# Nanobody edits against a Streptomyces 4'-phosphopantetheinyl transferase domain

The target was the 4'-phosphopantetheinyl transferase domain-containing protein from Streptomyces sp. CdTB01.

Target sequence: MAARRALRGLLAARFPEAQDADVVYSQHGRPALAGRPDIGISVSHEGDAVAACAALGHAVGLDVQHPPPSVTDSLLRRCARGRAEALRRLPERLRAREFAWLWTVQEACVKAAGTGLAGRPWAIDVPLPALRGTWGPHHWVTLRGRTTVPLSVAYTPLPDRPRVPEST

Starting nanobody (numbered sequentially, without an antibody scheme): QVKLQESGGGLVQPGGSLRLSCASSVPPVMFNRVGWYRQAPGKQRELVAGIDKFGTTNYADSVKGRFTISRDDAKNTVFLQMNSLTTEDTAVYYCNALRIYQLLGYNYWGQGTQVTVSS

Co-folded model of the target and the binder:
């Protein structure tokens, strides 16, 4: 409910001609605007945190994640893989916070790709500190310094986008 | 494709113990929660125990103190240790995983494993 309301508010402000378009879903759960496949959308909610994004001409993914109360060594090995040692050296609270940044990047990338769990988000390599980078054709960026709850975005241009007529 | 495979069911005498396993094709932390449900003949399926992605657990009142849910992220497996079993625990036990993804909730179910407690 709150995530859908956030999306509608964003659409009213940035894409008013699409603000009432129906939201439809792929088999992997990626949302899309009926009649406007050229506008990529993504939503995320986790606990009390809610976020939405939209971008013309792009597939997008967005994820928000409160730092977990703790991060076990086995969780680091499973989801942070080659970065697990760097995370382990951090004090526990900083470790949990950096893990949340890593996680939001992994989830955002898979959302932008539209693959769901088949995209194996746990296997995506995220350099630390997580600032910005790429995964295949996707660019990702953390909103570090911009949000109190870890929030990251991933995107890639949609194929075959027609050139927008220019005005002088 | 998410797959959940239960094991560890069987026949046990009252007072005995069993350990159920739910092997997951994806790391269980990717789910908002993983839980065990049971269904006895003629009854509705009921929650037995659950564990969320951060390790917080919950239990049905009828099993508190006797059953323990745990997660091993290295093995992609969720366990249910069942102690002090009674005939009222006889049921098919199902593993369930819930993933909330964008605007949708997805429930994944295993095939179930029979637990029979009898003299």
């Amino acid at each position: 409910m709150a995530a859908r309301r956030a999306l509608r508010g964003l659409l009213a402000a940035r894409f008013p001609e699409a603000q009432d378009a129906d939201v439809v879903y792929s088999q992997h759960g990626r949302p899309a605007l009926a009649g406007r496949p050229d506008i990529g959308i993504s939503v995320s909610h986790e606990g009390d945190a809610v976020a939405a994004c939209a971008a013309l001409g792009h597939a997008v993914g967005l994820d928000v994640q409160h730092p977990p109360p703790s991060v076990t060594d086995s969780l680091l090995r499973r989801c942070a893989r080659g970065r697990a040692e760097a995370l382990r050296r951090l004090p526990e609270r900083l470790r949990a916070r950096e893990f949340a940044w890593l996680w939001t990047v992994q989830e955002a990338c898979v959302k932008a790709a539209g693959t769901g769990l088949a995209g194996r988000p746990w296997a995506i390599d995220v350099p630390l500190p997580a600032l910005r980078g790429t995964w295949g054709p996707h660019h990702w960026v953390t909103l570090r310094g911009r949000t109190t709850v870890p929030l990251s975005v991933a995107y890639t241009p949609l194929p075959d986008r027609p050139r927008v007529p220019e005005s002088t | 494709q998410v797959k959940l495979q239960e094991s560890g069911g069987g026949l046990v005498q009252p007072g005995g113990s069993l350990r159920l396993s739910c092997a997951s094709s994806v790391p269980p932390v990717m789910f908002n929660r993983v839980g065990w449900y049971r269904q006895a003949p003629g009854k509705q399926r009921e929650l037995v125990a659950g564990i969320d992605k951060f390790g917080t657990t919950n239990y049905a009142d009828s099993v508190k103190g006797r059953f323990t849910i745990s997660r091993d992220d290295a093995k992609n497996t969720v366990f249910l240790q069942m102690n002090s079993l009674t005939t009222e625990d006889t049921a098919v036990y199902y593993c369930n995983a819930l993933r909330i993804y964008q605007l949708l909730g997805y429930n994944y179910w295993g095939q179930g494993t029979q637990v029979t407690v009898s003299s």

All structures and outcomes described here were predicted by a structural model and have not been verified by experiment.

## Candidate 1: N58→F

Binder N58, in CDR2, had no persistent contact with the target. With phenylalanine in its place, the candidate ranked worse than the starting design, which remained the incumbent. F58 found no partner either, and binder L103 lost its contact with target R4. The local contacts offered no explanation for the result.

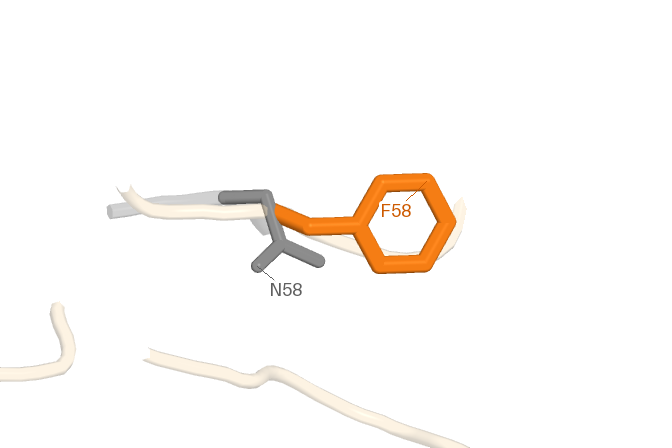
N58→F, with no target residue near enough to draw; close-ups show the old side chain in gray, the new one in orange and target residues in blue. Each close-up shows one of several predicted models, with close polar atoms joined by dashes; only those that persist from model to model count as bonds in the text.

## Candidate 2: V29→I

This edit slightly enlarged CDR1 residue V29, which rested against target L75 and W103. It was predicted to be tolerated, without a gain, and was not kept. I29 touched the same residues, suggesting that this hydrophobic patch had room for an extra carbon but little use for it.

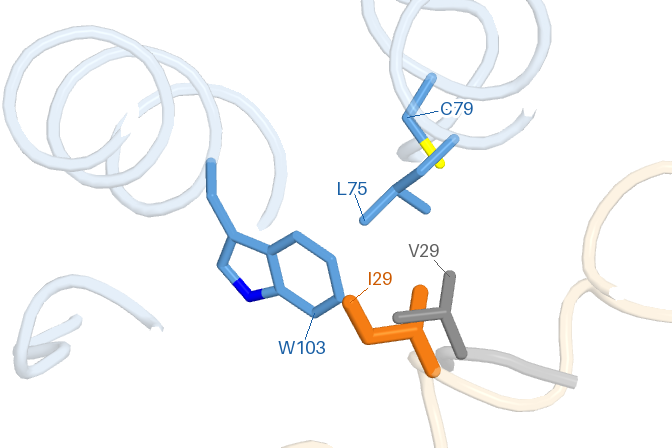
V29→I beside target L75, C79 and W103.

## Candidate 3: L103→I

In CDR3, L103 sat among target A3, R4, Y25 and V43. Exchanging it for its isomer, isoleucine, gave a predicted loss. I103 kept target Y25 and V43 but no longer reached A3 and R4 in the N-terminal helix, while binder F31 picked up target L117. Isoleucine branches closer to the backbone than leucine, which probably left the far end of the site less well filled.

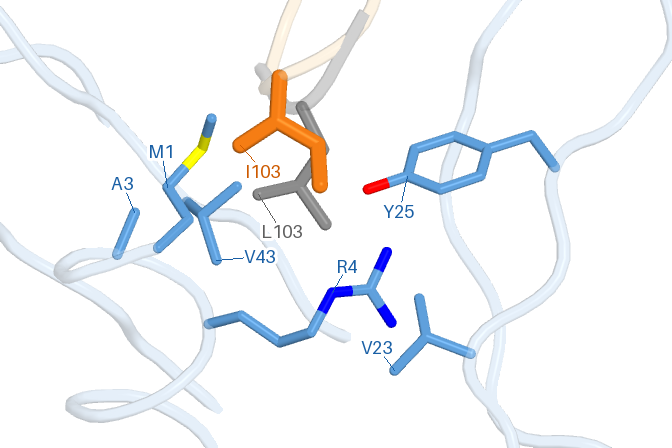
L103→I among target A3, R4, V23, Y25 and V43.

## Candidate 4: F54→Q

The ring of CDR2 residue F54 lay against Q65, P68 and P69 of a target loop. The glutamine variant underperformed in silico. Q54 stayed on the prolines but lost target Q65, as did the hydrogen bond from binder K53. A flexible amide was probably a poor substitute for a broad nonpolar ring on this proline-rich surface.

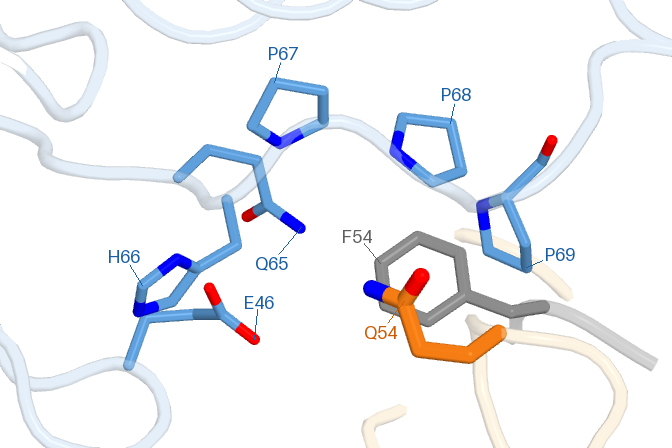
F54→Q near target Q65, H66, P67, P68 and P69.

## Candidate 5: V26→E

Glutamate replaced V26, a CDR1 residue that leaned on target W122. The calculation disfavored the edit. E26 only grazed the tryptophan, so the likely cost was placing a charge against a largely nonpolar ring. Contacts also shifted elsewhere: binder V29 and F54 gained target C79 and F99, respectively, while hydrogen bonds from binder K53 to target Q65 and from binder A74 to target R78 disappeared.

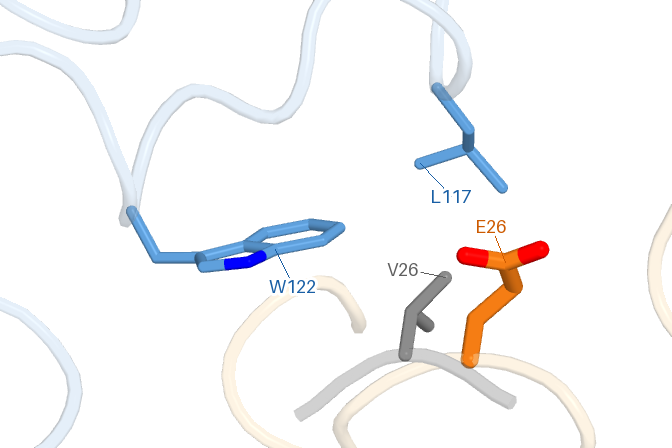
V26→E beside target L117 and W122.

## Candidate 6: I100→K

CDR3 residue I100, which made no stable target contact, became lysine. This candidate outperformed the starting design in silico and became the incumbent. K100 had no stable partner either, but binder Q102 now packed against target S42, and binder L103 reached target M1. Lysine may have suited a position outside the packed interface better than a hydrophobic residue, or helped the loop settle; the contacts showed no direct cause.

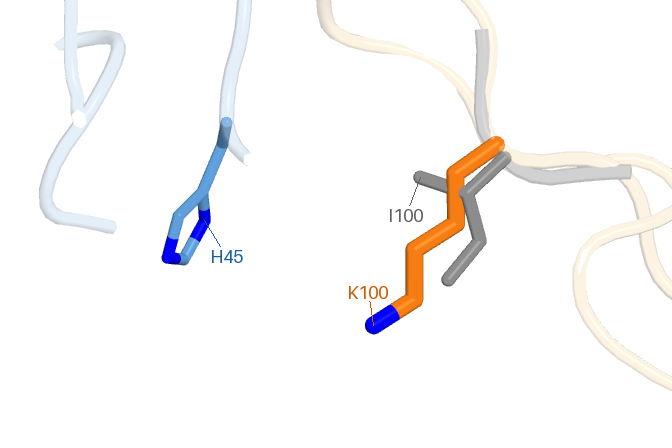
I100→K with target H45.

## Candidate 7: Q102→Y

Q102 in CDR3 packed against target P31, S42 and K111, and hydrogen-bonded to S42 and the backbone of target V43. Tyrosine at this position ranked worse than the incumbent. Y102 lay against target G29, R30, P31 and K111 and bonded to the K111 backbone, giving up the bonds to S42 and V43. The ring was probably unable to fit where the slimmer side chain had met the target strand. New bonds from binder Y101 and Y106 to the target backbone apparently did not compensate.

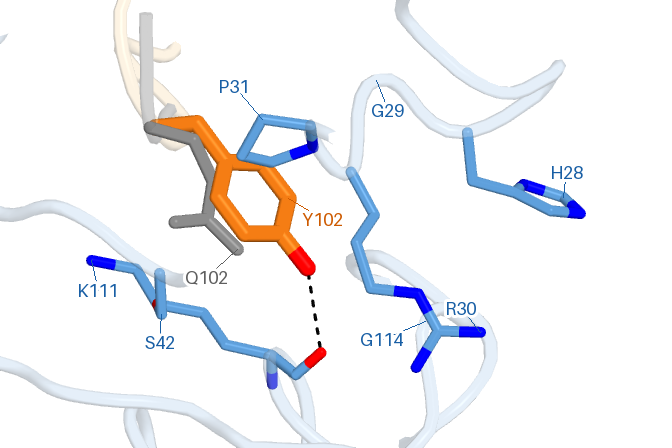
Q102→Y among target G29, R30, P31, S42 and K111.

## Candidate 8: F54→L, Y101→F and L104→W

Before these edits, CDR2 residue F54 touched target Q65 and P68. In CDR3, Y101 touched target G29, K111 and G116, and L104 touched target Y25. The combination produced a large predicted loss.

L54 retained only target P68, F101 traded target K111 for H28, and W104 remained on target Y25. Reduced coverage at 54, the missing hydroxyl at 101 and added bulk at 104 were all plausible costs, which this candidate could not separate.

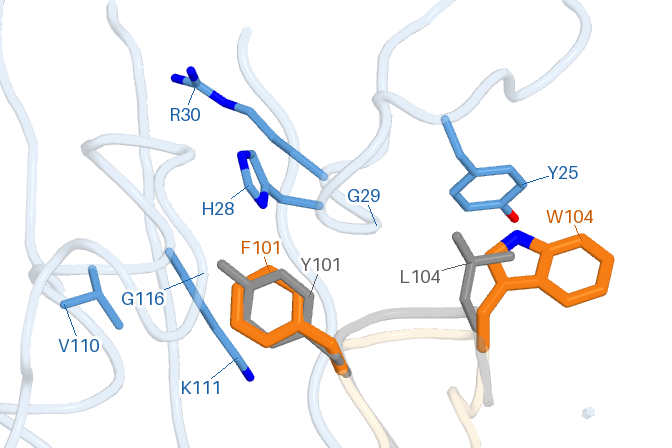
Y101→F and L104→W near target Y25, H28, G29, K111 and G116.

## Candidate 9: L104→T

Binder L104, whose sole partner was target Y25, was changed to the smaller, more polar threonine. The ranking hardly moved, and the incumbent kept its leucine. T104 still touched Y25, although binder L103 lost target M1. This contact did not seem to need the full hydrophobic surface of leucine.

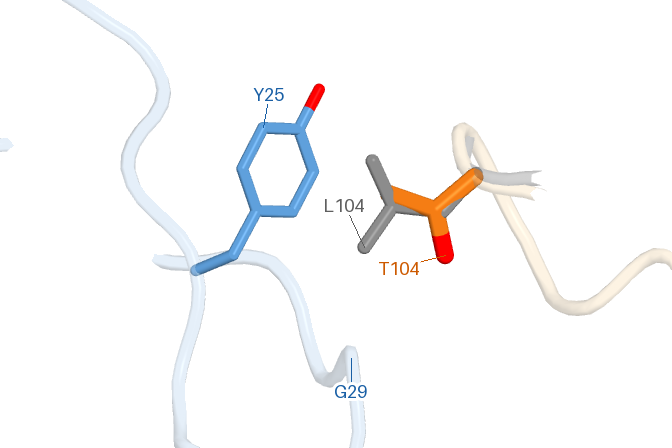
L104→T beside target Y25 and G29.

## Candidate 10: N58→F in the K100 background

Binder N58 still lacked a lasting target contact when phenylalanine was tried in the K100 incumbent. As before, the edit was disfavored by the calculation. F58 remained unengaged, while binder V29, F54 and Q102 lost packing against target W103, Q65 and S42, respectively. Binder D73 and Y106 gained hydrogen bonds. With contacts changing only away from the edited residue, the penalty was presumably indirect.

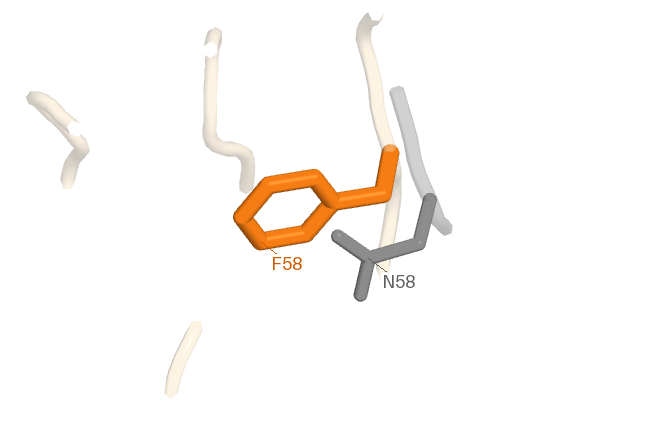
N58→F, with no target residue close enough to appear.

## Candidate 11: G105→S

Serine replaced G105, a CDR3 residue with no consistent target contact. The result was a predicted gain, and S105 joined K100 in the incumbent.

The serine had no consistent contact of its own. Binder V26, D73 and A74 gained packing against target L117, L75 and S74, respectively. Meanwhile, binder R99 lost its salt bridge to target E107, binder K53 its bond to target Q65, and binder Y101 its contact with target G29. These mixed changes did not explain the gain, though replacing glycine may have usefully restrained the loop.

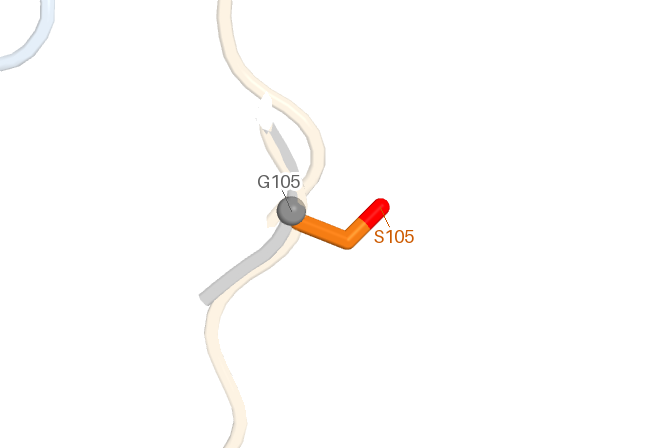
G105→S, with no target residue within drawing range.

## Candidate 12: L103→I in the S105 background

In the new incumbent, binder L103 still spanned target A3, R4, Y25 and V43. Isoleucine again underperformed in silico. This time it held only target Y25, and the return of the salt bridge between binder R99 and target E107 did not rescue it. A loss in both backgrounds strengthened the inference that side-chain shape mattered here, beyond hydrophobicity alone.

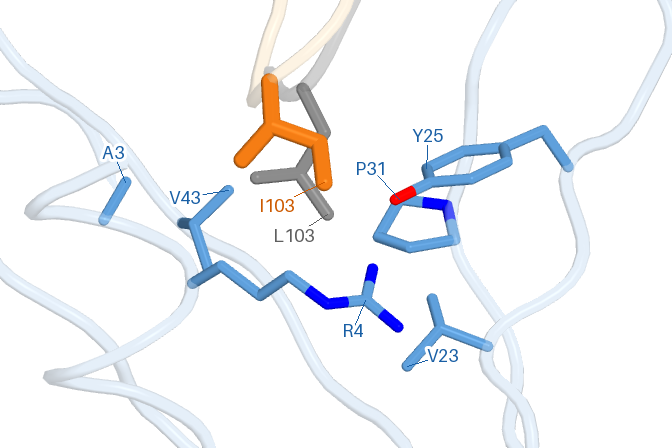
L103→I among target A3, R4, V23, Y25, P31 and V43.

## Candidate 13: Q102→E

This edit put a negative charge at binder Q102, which lay against target P31 and K111 and hydrogen-bonded to target S42 and the V43 backbone. The candidate ranked about level with the incumbent and was not adopted. E102 preserved those interactions and added packing against S42, and the contacts lost with G105→S returned. Glutamate has nearly the shape of glutamine and also accepts hydrogen bonds, which probably made the two interchangeable.

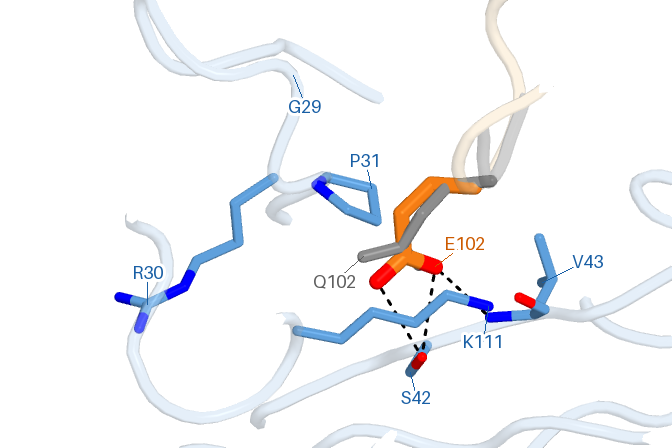
Q102→E with target P31, S42, V43 and K111.

## Candidate 14: D52→G, N58→F and K100→I

These edits altered D52 and N58 in CDR2 and restored the original isoleucine at 100 in CDR3. None of the outgoing residues had a stable target partner. Together the edits were predicted to be tolerated, and the incumbent stood.

The incoming residues also lacked partners, but binder K53, F54 and Y101 gained target W103, L75 and G29, respectively. Earlier results suggested that N58→F and K100→I would be costly, so D52→G may have offset them, though it was not tested alone.

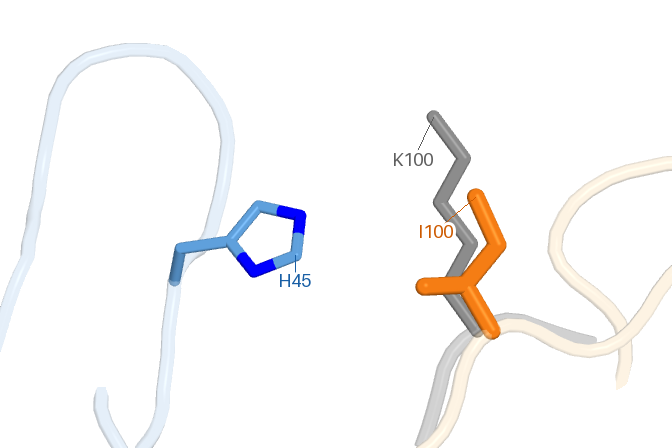
K100→I with target H45.

## Candidate 15: L104→F

Phenylalanine was placed at binder position 104, where leucine rested on target Y25. This single edit was predicted to be severely damaging. F104 still touched Y25, and binder K53 and R99 even regained their polar interactions, so the contacts did not account for the loss. Since threonine was tolerated and tryptophan appeared in another strongly disfavored candidate, a bulky ring may have been hard to accommodate here.

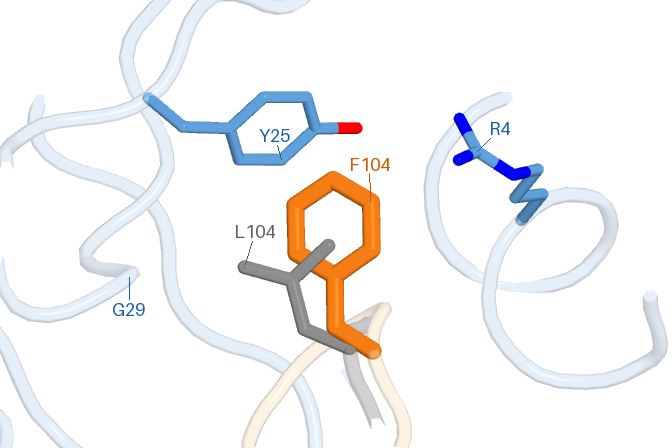
L104→F near target R4, Y25 and G29.

## Candidate 16: F54→A, L103→V and Y106→R

Binder F54 touched target Q65 and P68, binder L103 contacted target A3, R4, Y25 and V43, and CDR3 residue Y106 only brushed target H28 and G29. With all three replaced, the candidate ranked far worse.

A54 touched only target P69 and V103 only target Y25, while R106 hydrogen-bonded to the backbone of target Q27. Binder Q102 also lost its bond to target V43. Shrinking two packing residues was a likely cause, consistent with earlier edits at those positions, but no edit's share could be isolated.

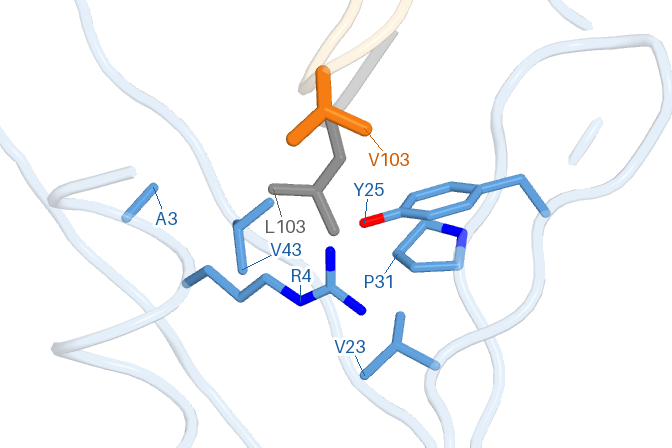
L103→V among target A3, R4, V23, Y25, P31 and V43.

## Candidate 17: D52→K, T57→A and Q102→E

CDR2 residues D52 and T57 had no persistent target contacts, whereas binder Q102 packed against target P31 and K111 and bonded to target S42 and V43. The calculation favored this combination, and all three edits passed into the incumbent.

E102 kept the glutamine's interactions and added packing against target S42. K52 and A57 made no lasting contacts, but binder K53 gained target W103, and binder F54 gained target L75 and F99. Because Q102→E alone had been neutral, the CDR2 edits probably contributed, perhaps by seating their loop against this hydrophobic patch. Their separate roles, and any dependence on E102, remained unresolved.

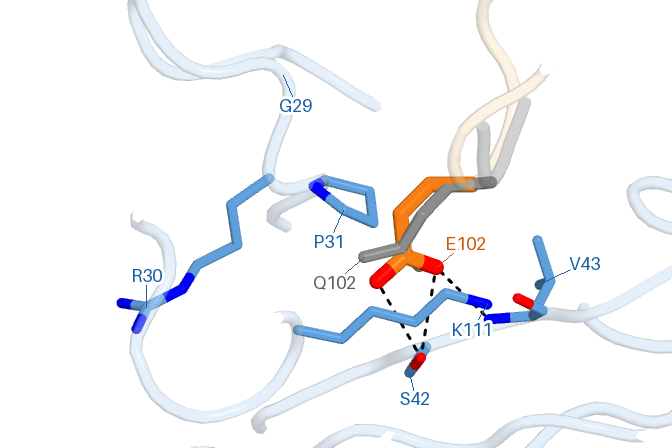
Q102→E among target G29, R30, P31, S42, V43 and K111.

## Candidate 18: L103→F

Binder L103, still in contact with target A3, R4, Y25 and V43, was enlarged to phenylalanine. There was no clear predicted gain or loss, so leucine stayed. F103 kept every partner and added target L7, V23 and P31. The site apparently accepted a larger side chain that preserved leucine's reach, but the wider contact brought no advantage.

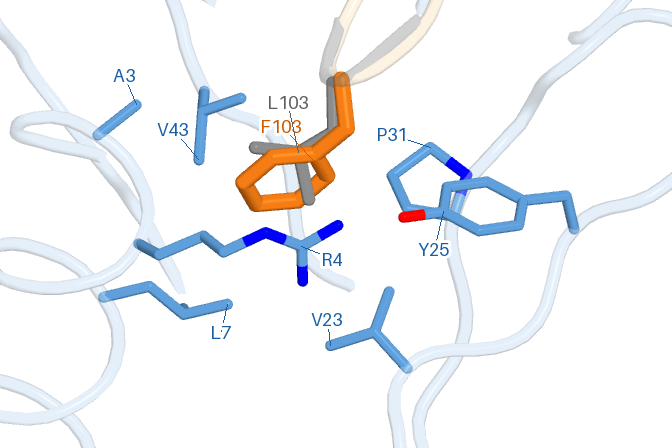
L103→F among target A3, R4, L7, V23, Y25, P31 and V43.

## Final design: D52→K, T57→A, I100→K, Q102→E and G105→S

Candidate 17 was the best design overall. It ranked far better than the starting nanobody, and its interface was predicted with confidence.

Final sequence: QVKLQESGGGLVQPGGSLRLSCASSVPPVMFNRVGWYRQAPGKQRELVAGIKKFGTANYADSVKGRFTISRDDAKNTVFLQMNSLTTEDTAVYYCNALRKYELLSYNYWGQGTQVTVSS

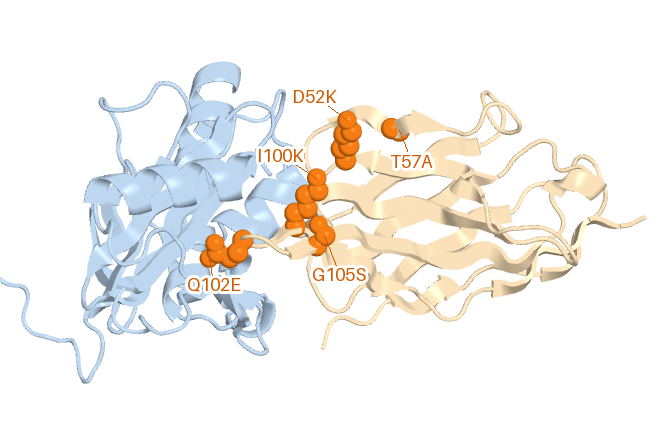
The final complex, with the target in pale blue, the binder in pale orange and side chains that differ from the start as orange spheres.

## What the predictions favored against this target

In CDR3, the predictions favored glutamine or glutamate at 102, hydrogen-bonded to target S42 and the V43 backbone. Position 103 called for a hydrophobic side chain, leucine or phenylalanine, that reached target A3 and R4 as well as Y25 and V43. At 104, a modest side chain such as leucine or threonine sufficed against target Y25. The final model also placed binder Y101 against target K111 and G116, and binder R99 in a salt bridge with target E107, although that bridge came and went without tracking the ranking.

CDR1 and CDR2 supplied mostly nonpolar packing. Binder V26, P27 and M30 covered target W122, valine or isoleucine at 29 met target L75 and W103, and the ring of binder F54 lay among target Q65, P68, L75, F99 and W103. Binder framework residues D72, D73, A74 and N76 added hydrogen bonds to target S74 or R78.

The calculation disfavored glutamate at binder position 26, glutamine at 54, tyrosine at 102, β-branching at 103, aromatic bulk at 104 and, as a lone edit, phenylalanine at 58. Every predicted gain preserved the character of the main contact residues and included an edit at a loop position with no stable target contact: lysine at 100, serine at 105, or K52 and A57 together with E102.